Scientist: The target is an MmcQ/YjbR family DNA-binding protein from Propionibacteriales.

Target sequence: MSDSAPSTTELIMDLLARVRRICHSLPEVTERGDDTIAFSVHGRGFAVFWPDWFSDPRPSVWCKAPPGVQEELIEADPERFFRPAWHSRFGWIGVRLEPPPAPDDWSELTAMLETAYRLVAPKKLTRQPPPRE

Starting minibinder: IAEELRRMVAEPNLDERQIRNLAKFLAFVLRQYPDDPGIRSAAQEFLKRFAGHTSPEADKLREVVAR

Co-folded model of the target and the binder:
Amino acid sequence: MSDSAPSTTELIMDLLARVRRICHSLPEVTERGDDTIAFSVHGRGFAVFWPDWFSDPRPSVWCKAPPGVQEELIEADPERFFRPAWHSRFGWIGVRLEPPPAPDDWSELTAMLETAYRLVAPKKLTRQPPPRE
Amino acid sequence: IAEELRRMVAEPNLDERQIRNLAKFLAFVLRQYPDDPGIRSAAQEFLKRFAGHTSPEADKLREVVAR
């Protein structure tokens, strides 16, 4: 049952499954697409998973970032963070997923996706509710 | 801005994968910014250059442009 090493397709599908799990842990997220998946809340896009890109065949996630954060991240780690085509003028950042992220990098990406969601979601979904069981 | 998109559309040796990726990207950005004339112009140039290309991605872009 277990594989010794995944194929490129299996690796991309595993990466997408992880991104999907993170995004769908957020309230009322929907997705659109087949292999390129756009994540939205009430029609407002906050993240896109690209299995490959025009000039860079490596998988990535593009997501909305708070003002000024885009430049800080790229400066700190230009091998992981990049300016996505067009969207960088609107505060989006690209995150390379190859080589596959380490656990701490996944924690960081999770926080980034939560932030991207909060930047576009309706206020009633982003208000700080008390913790629930 | 638009210049980056038009450069991508004008690239001389696009293969089938790149053409489909570009169609998906243009449809995605045009949905997000439907009133941006640079995006719309780049999408129109794409459809003109690849008028003979048939794929679900290109069909979707035609729908978005035509709105």

All structures and binding outcomes here are computed predictions, not measurements.

What do R31W in the binder's helix 2 and I39L in helix 3 do?

Colleague: Predicted affinity is about the same, so the starting design remains the incumbent. R31 sits near the like-charged target R32, whereas tryptophan rests against R32 and G43. Either side chain at 39 touches target W86. Removing a possible repulsion brings no evident benefit in this pairing.

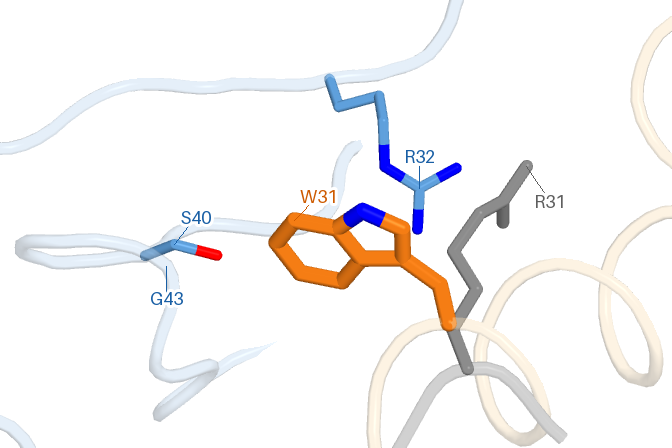
R31W beside target R32, S40 and G43, with the old side chain gray, the new one orange and target residues blue. Each close-up shows one of several predicted models, with close polar atoms joined by dashes; the discussion ignores those that don't recur across predictions.

Scientist: What about F25W in helix 2, with the loop substitutions E11Y and Y33I?

Colleague: The modelled interaction gets weaker, and this candidate cannot be placed reliably. In the incumbent, F25 lies among target W50, W53, W62 and A85, Y33 meets W86 and F90, and E11 grazes F54. Tryptophan may crowd that aromatic pocket, but any of the substitutions could be responsible.

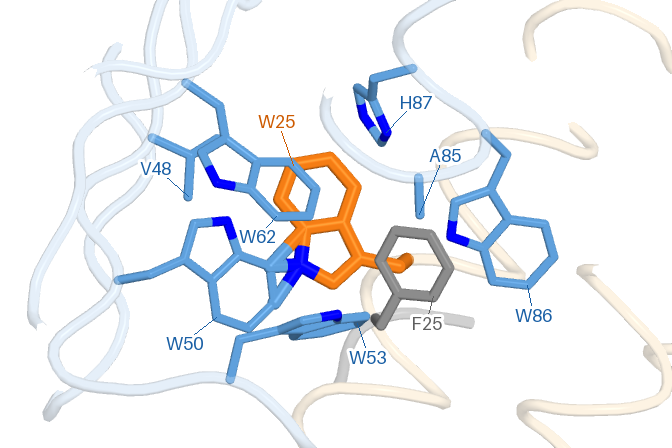
F25W among target W50, W53, W62 and W86.

Scientist: And M8W in helix 1, together with E11Q and F25L?

Colleague: Predicted affinity rises, making this the incumbent. W8 keeps methionine's contacts with target W53 and F54 and adds A85, while Q11 settles against F54. L25 retains target W50 and W53, exchanging W62 and A85 for W86. The hydrophobic surfaces may fit together better, though no single substitution can take the credit.

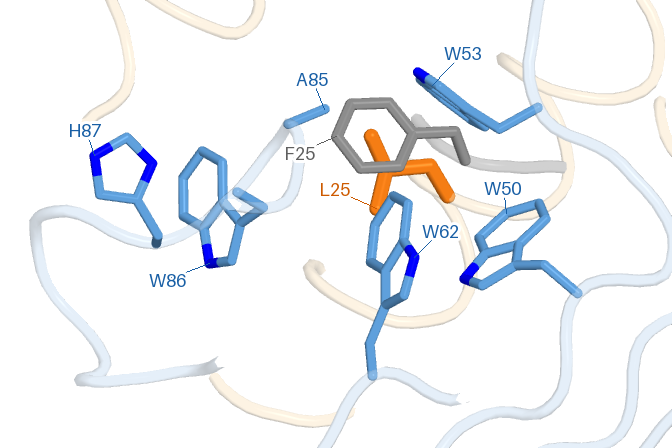
F25L with target W50, W53, W62, A85 and W86.

Scientist: How do K24N in helix 2 and K60R in helix 4 fare?

Colleague: The modelled interaction gets much stronger, and both carry forward. N24 still lies against target T36 and W50, without lysine's hydrogen bond to T36. K60 has no steady partner, whereas arginine forms a salt bridge with target D34. That charge pair is a tempting explanation, but this candidate cannot separate the two substitutions.

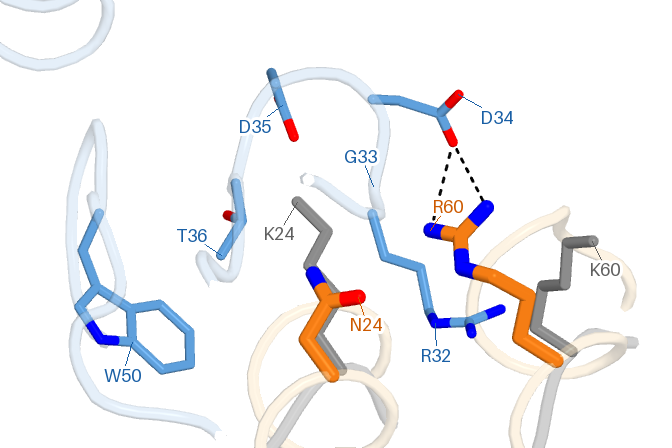
K24N and K60R near target D34, D35, T36 and W50.

Scientist: What happens with A2K in helix 1, plus R17H and N24H in helix 2?

Colleague: Predicted affinity falls sharply, so the incumbent stays. R17 forms salt bridges with target D35 and D52; histidine, shorter and mostly neutral, replaces these with a hydrogen bond to D52. That loss may matter, even though binder R20 picks up D35. H24 keeps target T36 and W50, and position 2 makes no lasting contact.

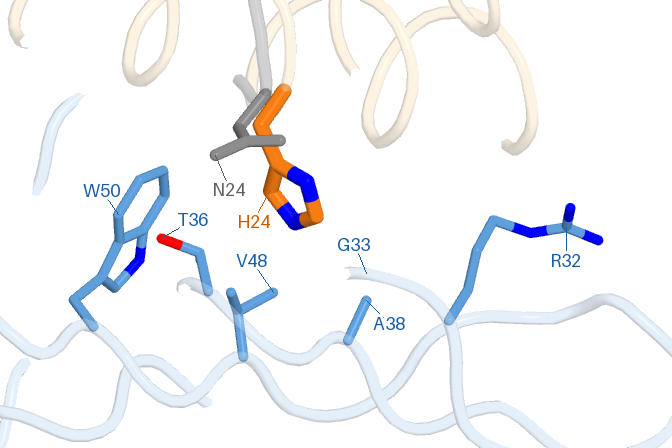
N24H near target T36, V48 and W50.

Scientist: Suppose A2I comes with L22F in helix 2?

Colleague: The modelled interaction becomes far weaker, and neither is kept. Position 2 still has no steady partner, and both leucine and phenylalanine at 22 touch target F54. The contacts don't explain the drop.

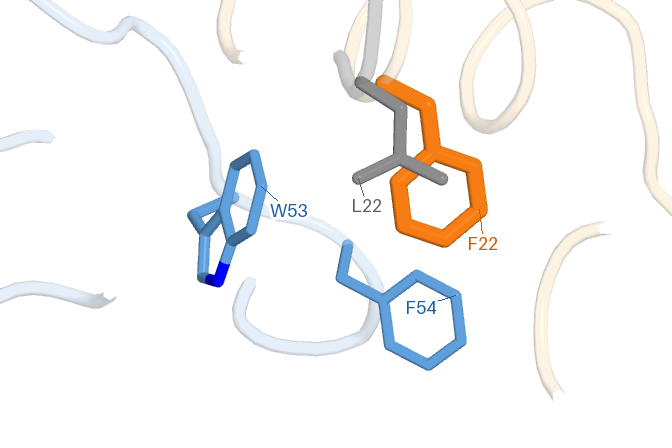
L22F beside target W53 and F54.

Scientist: What about Q18I in helix 2 and P56H in helix 4?

Colleague: Predicted affinity falls steeply, leaving the incumbent in place. I18 still meets target F54, and H56 leans on target D34, which proline only brushes. However, binder L14 loses F54, and R17 loses its salt bridge to target D35. Disturbing those neighbours may outweigh the added contact.

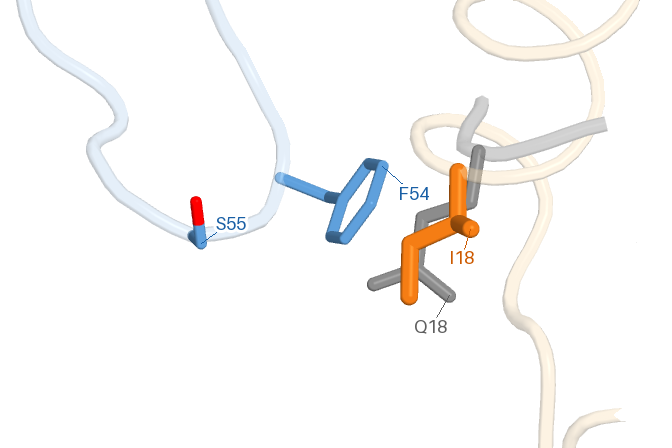
Q18I beside target F54 and S55.

Scientist: What does I1S do alone, at the binder's N terminus?

Colleague: It strengthens the modelled interaction and joins the incumbent. Isoleucine lies against target W86, R89 and F90, while the small, polar serine only skims W86 and H87. Those hydrophobic contacts appear dispensable, though why serine does better is unclear.

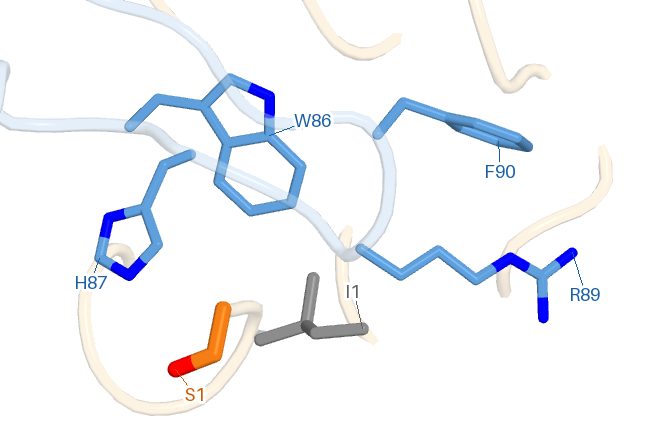
I1S near target W86, H87, R89 and F90.

Scientist: And W8Y with the loop substitution L14W?

Colleague: There is a large fall in predicted affinity, and both are dropped. Y8 keeps tryptophan's partners and adds a hydrogen bond to target S55, while W14 still reaches F54. But binder N21 and L22 lose contact with F54, including N21's hydrogen bond to its backbone. The new rings may disrupt how the binder surrounds that residue.

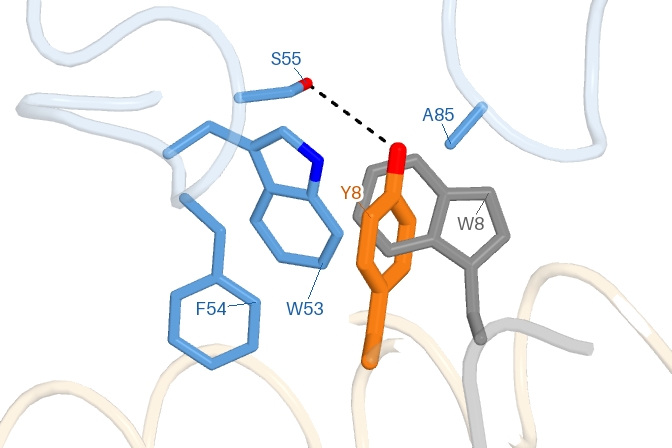
W8Y with target W53, F54, S55 and A85.

Scientist: How does a candidate with Q18T, F28Y and V29A, all in helix 2, compare?

Colleague: Its modelled interaction is much weaker, so the incumbent stands. F28 touches target A38, G45, V48 and W92; tyrosine keeps only A38 and V48, perhaps because its hydroxyl suits this largely nonpolar patch poorly. The smaller T18 and A29 still meet target F54 and W86, respectively, while binder L14 loses F54. The blame could be shared.

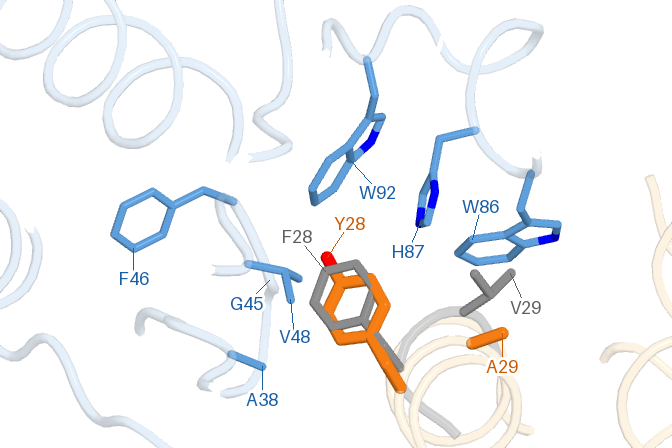
F28Y and V29A with target A38, G45, V48, W86 and W92.

Scientist: What comes of Q11K in the loop and Q32N in helix 2?

Colleague: Predicted affinity goes up, and this candidate becomes the incumbent. Position 11 now only grazes target F54, with either side chain. N32 preserves glutamine's hydrogen bond to the target G45 backbone and also nestles against that residue. The shorter amide may fit more snugly, although K11 could contribute.

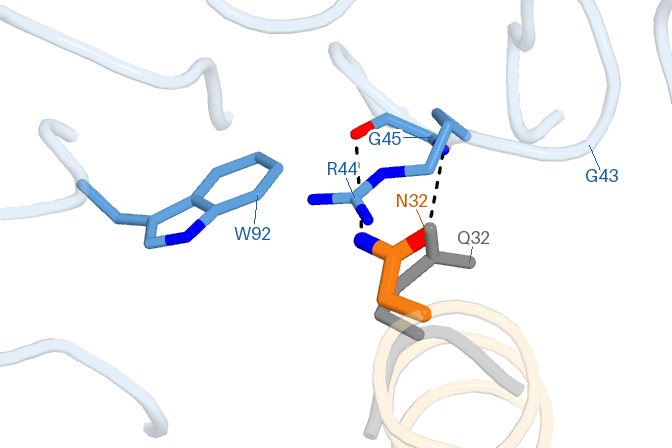
Q32N beside target G43, R44, G45 and W92.

Scientist: What if L25F restores the original phenylalanine?

Colleague: The modelled interaction weakens greatly, so leucine stays. L25 contacts target W50 and W53; phenylalanine gives up W53 and reaches V48, W62 and W86. Despite new polar contacts elsewhere, binder N21 loses W53 and its hydrogen bond to the F54 backbone, and binder E4 loses its hydrogen bond to target H87. This lone substitution suggests that a ring here shifts the binder unfavorably.

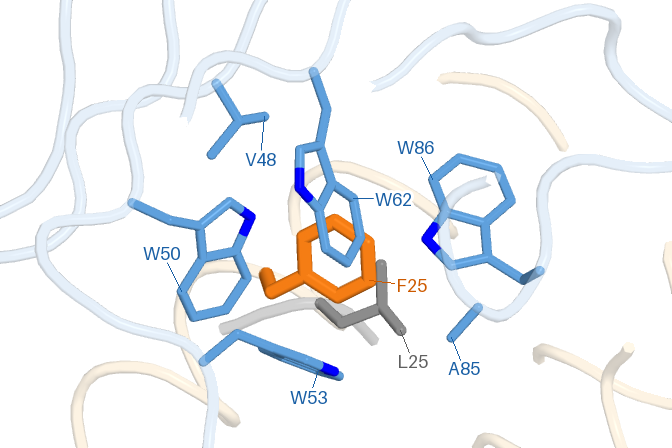
L25F among target V48, W50, W53, W62 and W86.

Scientist: And R60Q by itself?

Colleague: Predicted affinity holds roughly steady, and the incumbent keeps R60. Glutamine gives up target G33 and the D34 salt bridge, merely brushing R32. Binder E57 also no longer sits near the like-charged D34, which may compensate. The bridge seems dispensable, hinting that K24N matters more in the earlier pair.

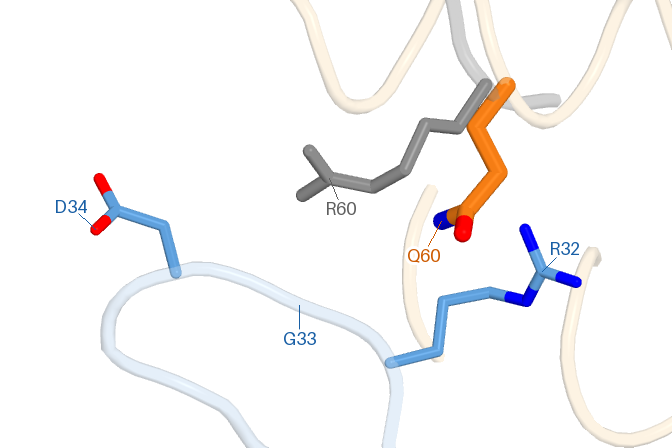
R60Q near target R32, G33 and D34.

Scientist: How about R17M with F28M?

Colleague: Predicted affinity falls a long way, and neither carries forward. Uncharged M17 cannot form salt bridges with target D35 and D52, and hardly reaches D52. M28 retains target V48 and W92 but loses A38 and G45. Either the missing charge or the missing flat ring could account for it.

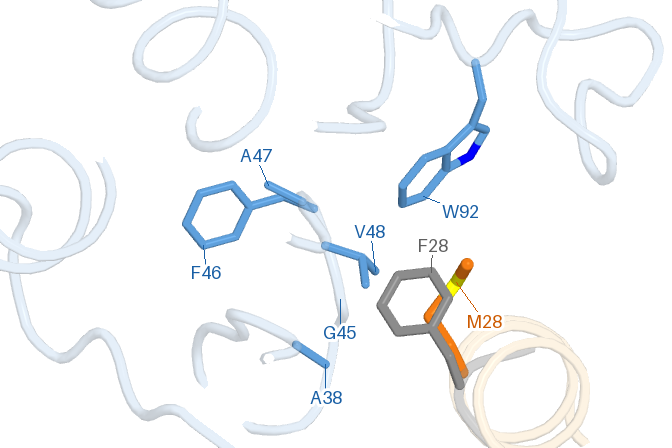
F28M with target A38, G45, V48 and W92.

Scientist: What follows from E4W in helix 1 and Q18A?

Colleague: A much weaker modelled interaction, so the incumbent is unchanged. E4 hydrogen-bonds to target H87; tryptophan instead lies on W86 and F90, and binder L5 loses W86. A18 still touches target F54. W4 may displace a useful neighbour while sacrificing a polar contact, but trimming Q18 could also hurt.

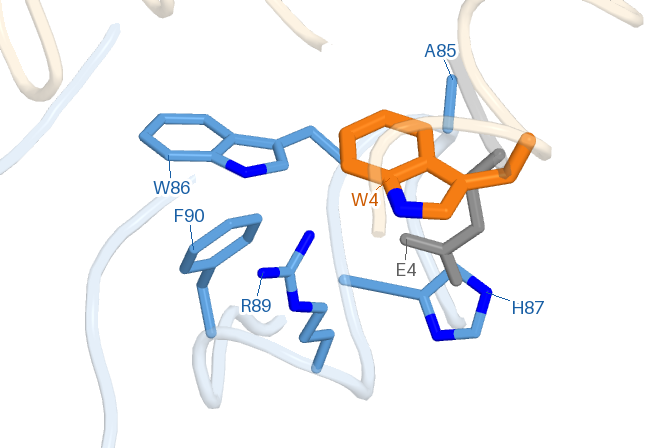
E4W near target W86, H87 and F90.

Scientist: What about S1T, L5F in helix 1, and N24T?

Colleague: Predicted affinity falls, and the candidate is set aside. T1 remains marginal, now skimming target S88 and R89. F5 adds target F90 to its W86 contact, while T24 keeps W50 but loses T36. Binder E4 loses its hydrogen bond to target H87, and Y33 trades W86 for a hydrogen bond to target K64. No single cause stands out.

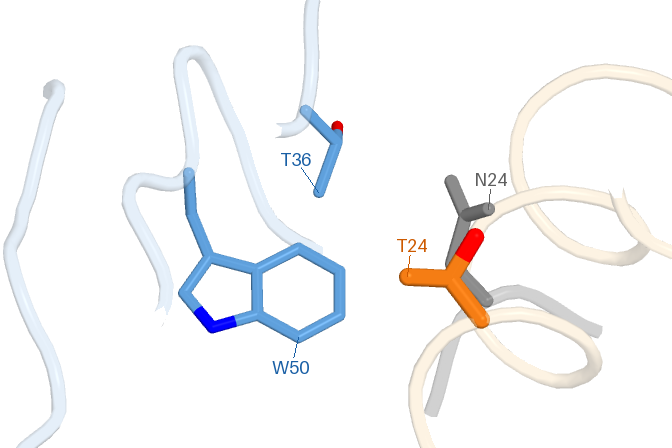
N24T beside target T36 and W50.

Scientist: And E4D with L5F and L25Q?

Colleague: The modelled interaction gets far weaker, and the incumbent stays. No dependable bound arrangement emerges, so the new contacts are unknown. Polar glutamine may suit target W50 and W53 less well than leucine, and aspartate may be too short to reach H87 as E4 does. F5 could also alter the fit at target W86.

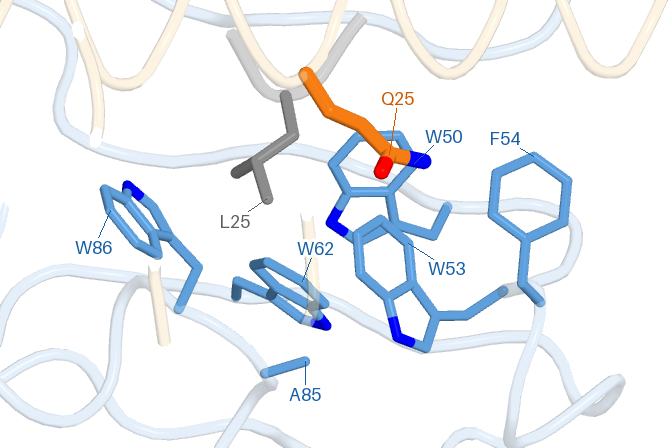
L25Q among target W50, W53, W62 and W86.

Scientist: Which design comes out best overall?

Colleague: The one carrying I1S, M8W, E11K, K24N, F25L, Q32N and K60R. Its predicted affinity is far above the starting design's, and its interface is modelled with confidence.

Final sequence: SAEELRRWVAKPNLDERQIRNLANLLAFVLRNYPDDPGIRSAAQEFLKRFAGHTSPEADRLREVVAR

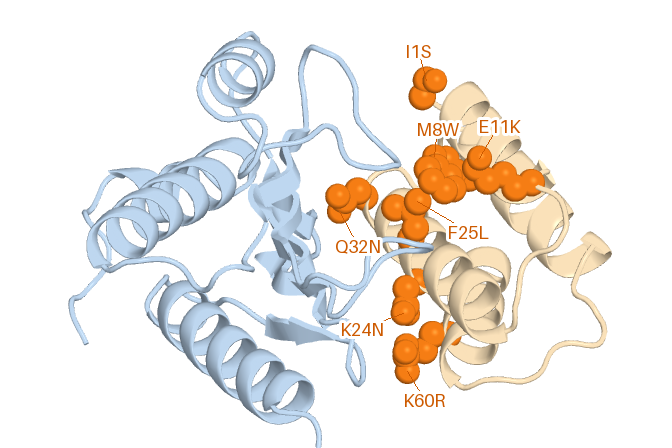
The final complex, with the target pale blue, the binder pale orange and side chains that differ from the start as orange spheres.

Scientist: So what does this target want from a binder?

Colleague: The predictions favor carefully sized hydrophobic side chains against its aromatic surface. Binder W8 covers target W53, F54 and A85, with binder L14, Q18, N21 and L22 also gathered around F54. Leucine at 25 meets target W50 and W53, phenylalanine at 28 spans A38, G45, V48 and W92, and binder L5, V29 and Y33 share target W86.

Around that core, they favor polar partners: binder R17 for target D35 and D52, E4 for H87, and short amides at 24 and 32 for T36 and G45. Serine beats isoleucine at position 1, while the charge at 60 appears optional.

The clearest thing to avoid is phenylalanine at 25. Candidates that enlarge L14 or L22, or replace E4, R17, Q18 or F28, also lose predicted affinity, although those substitutions always come with others. Above all, the predictions favor preserving the fit around target W53 and F54 over simply adding contacts.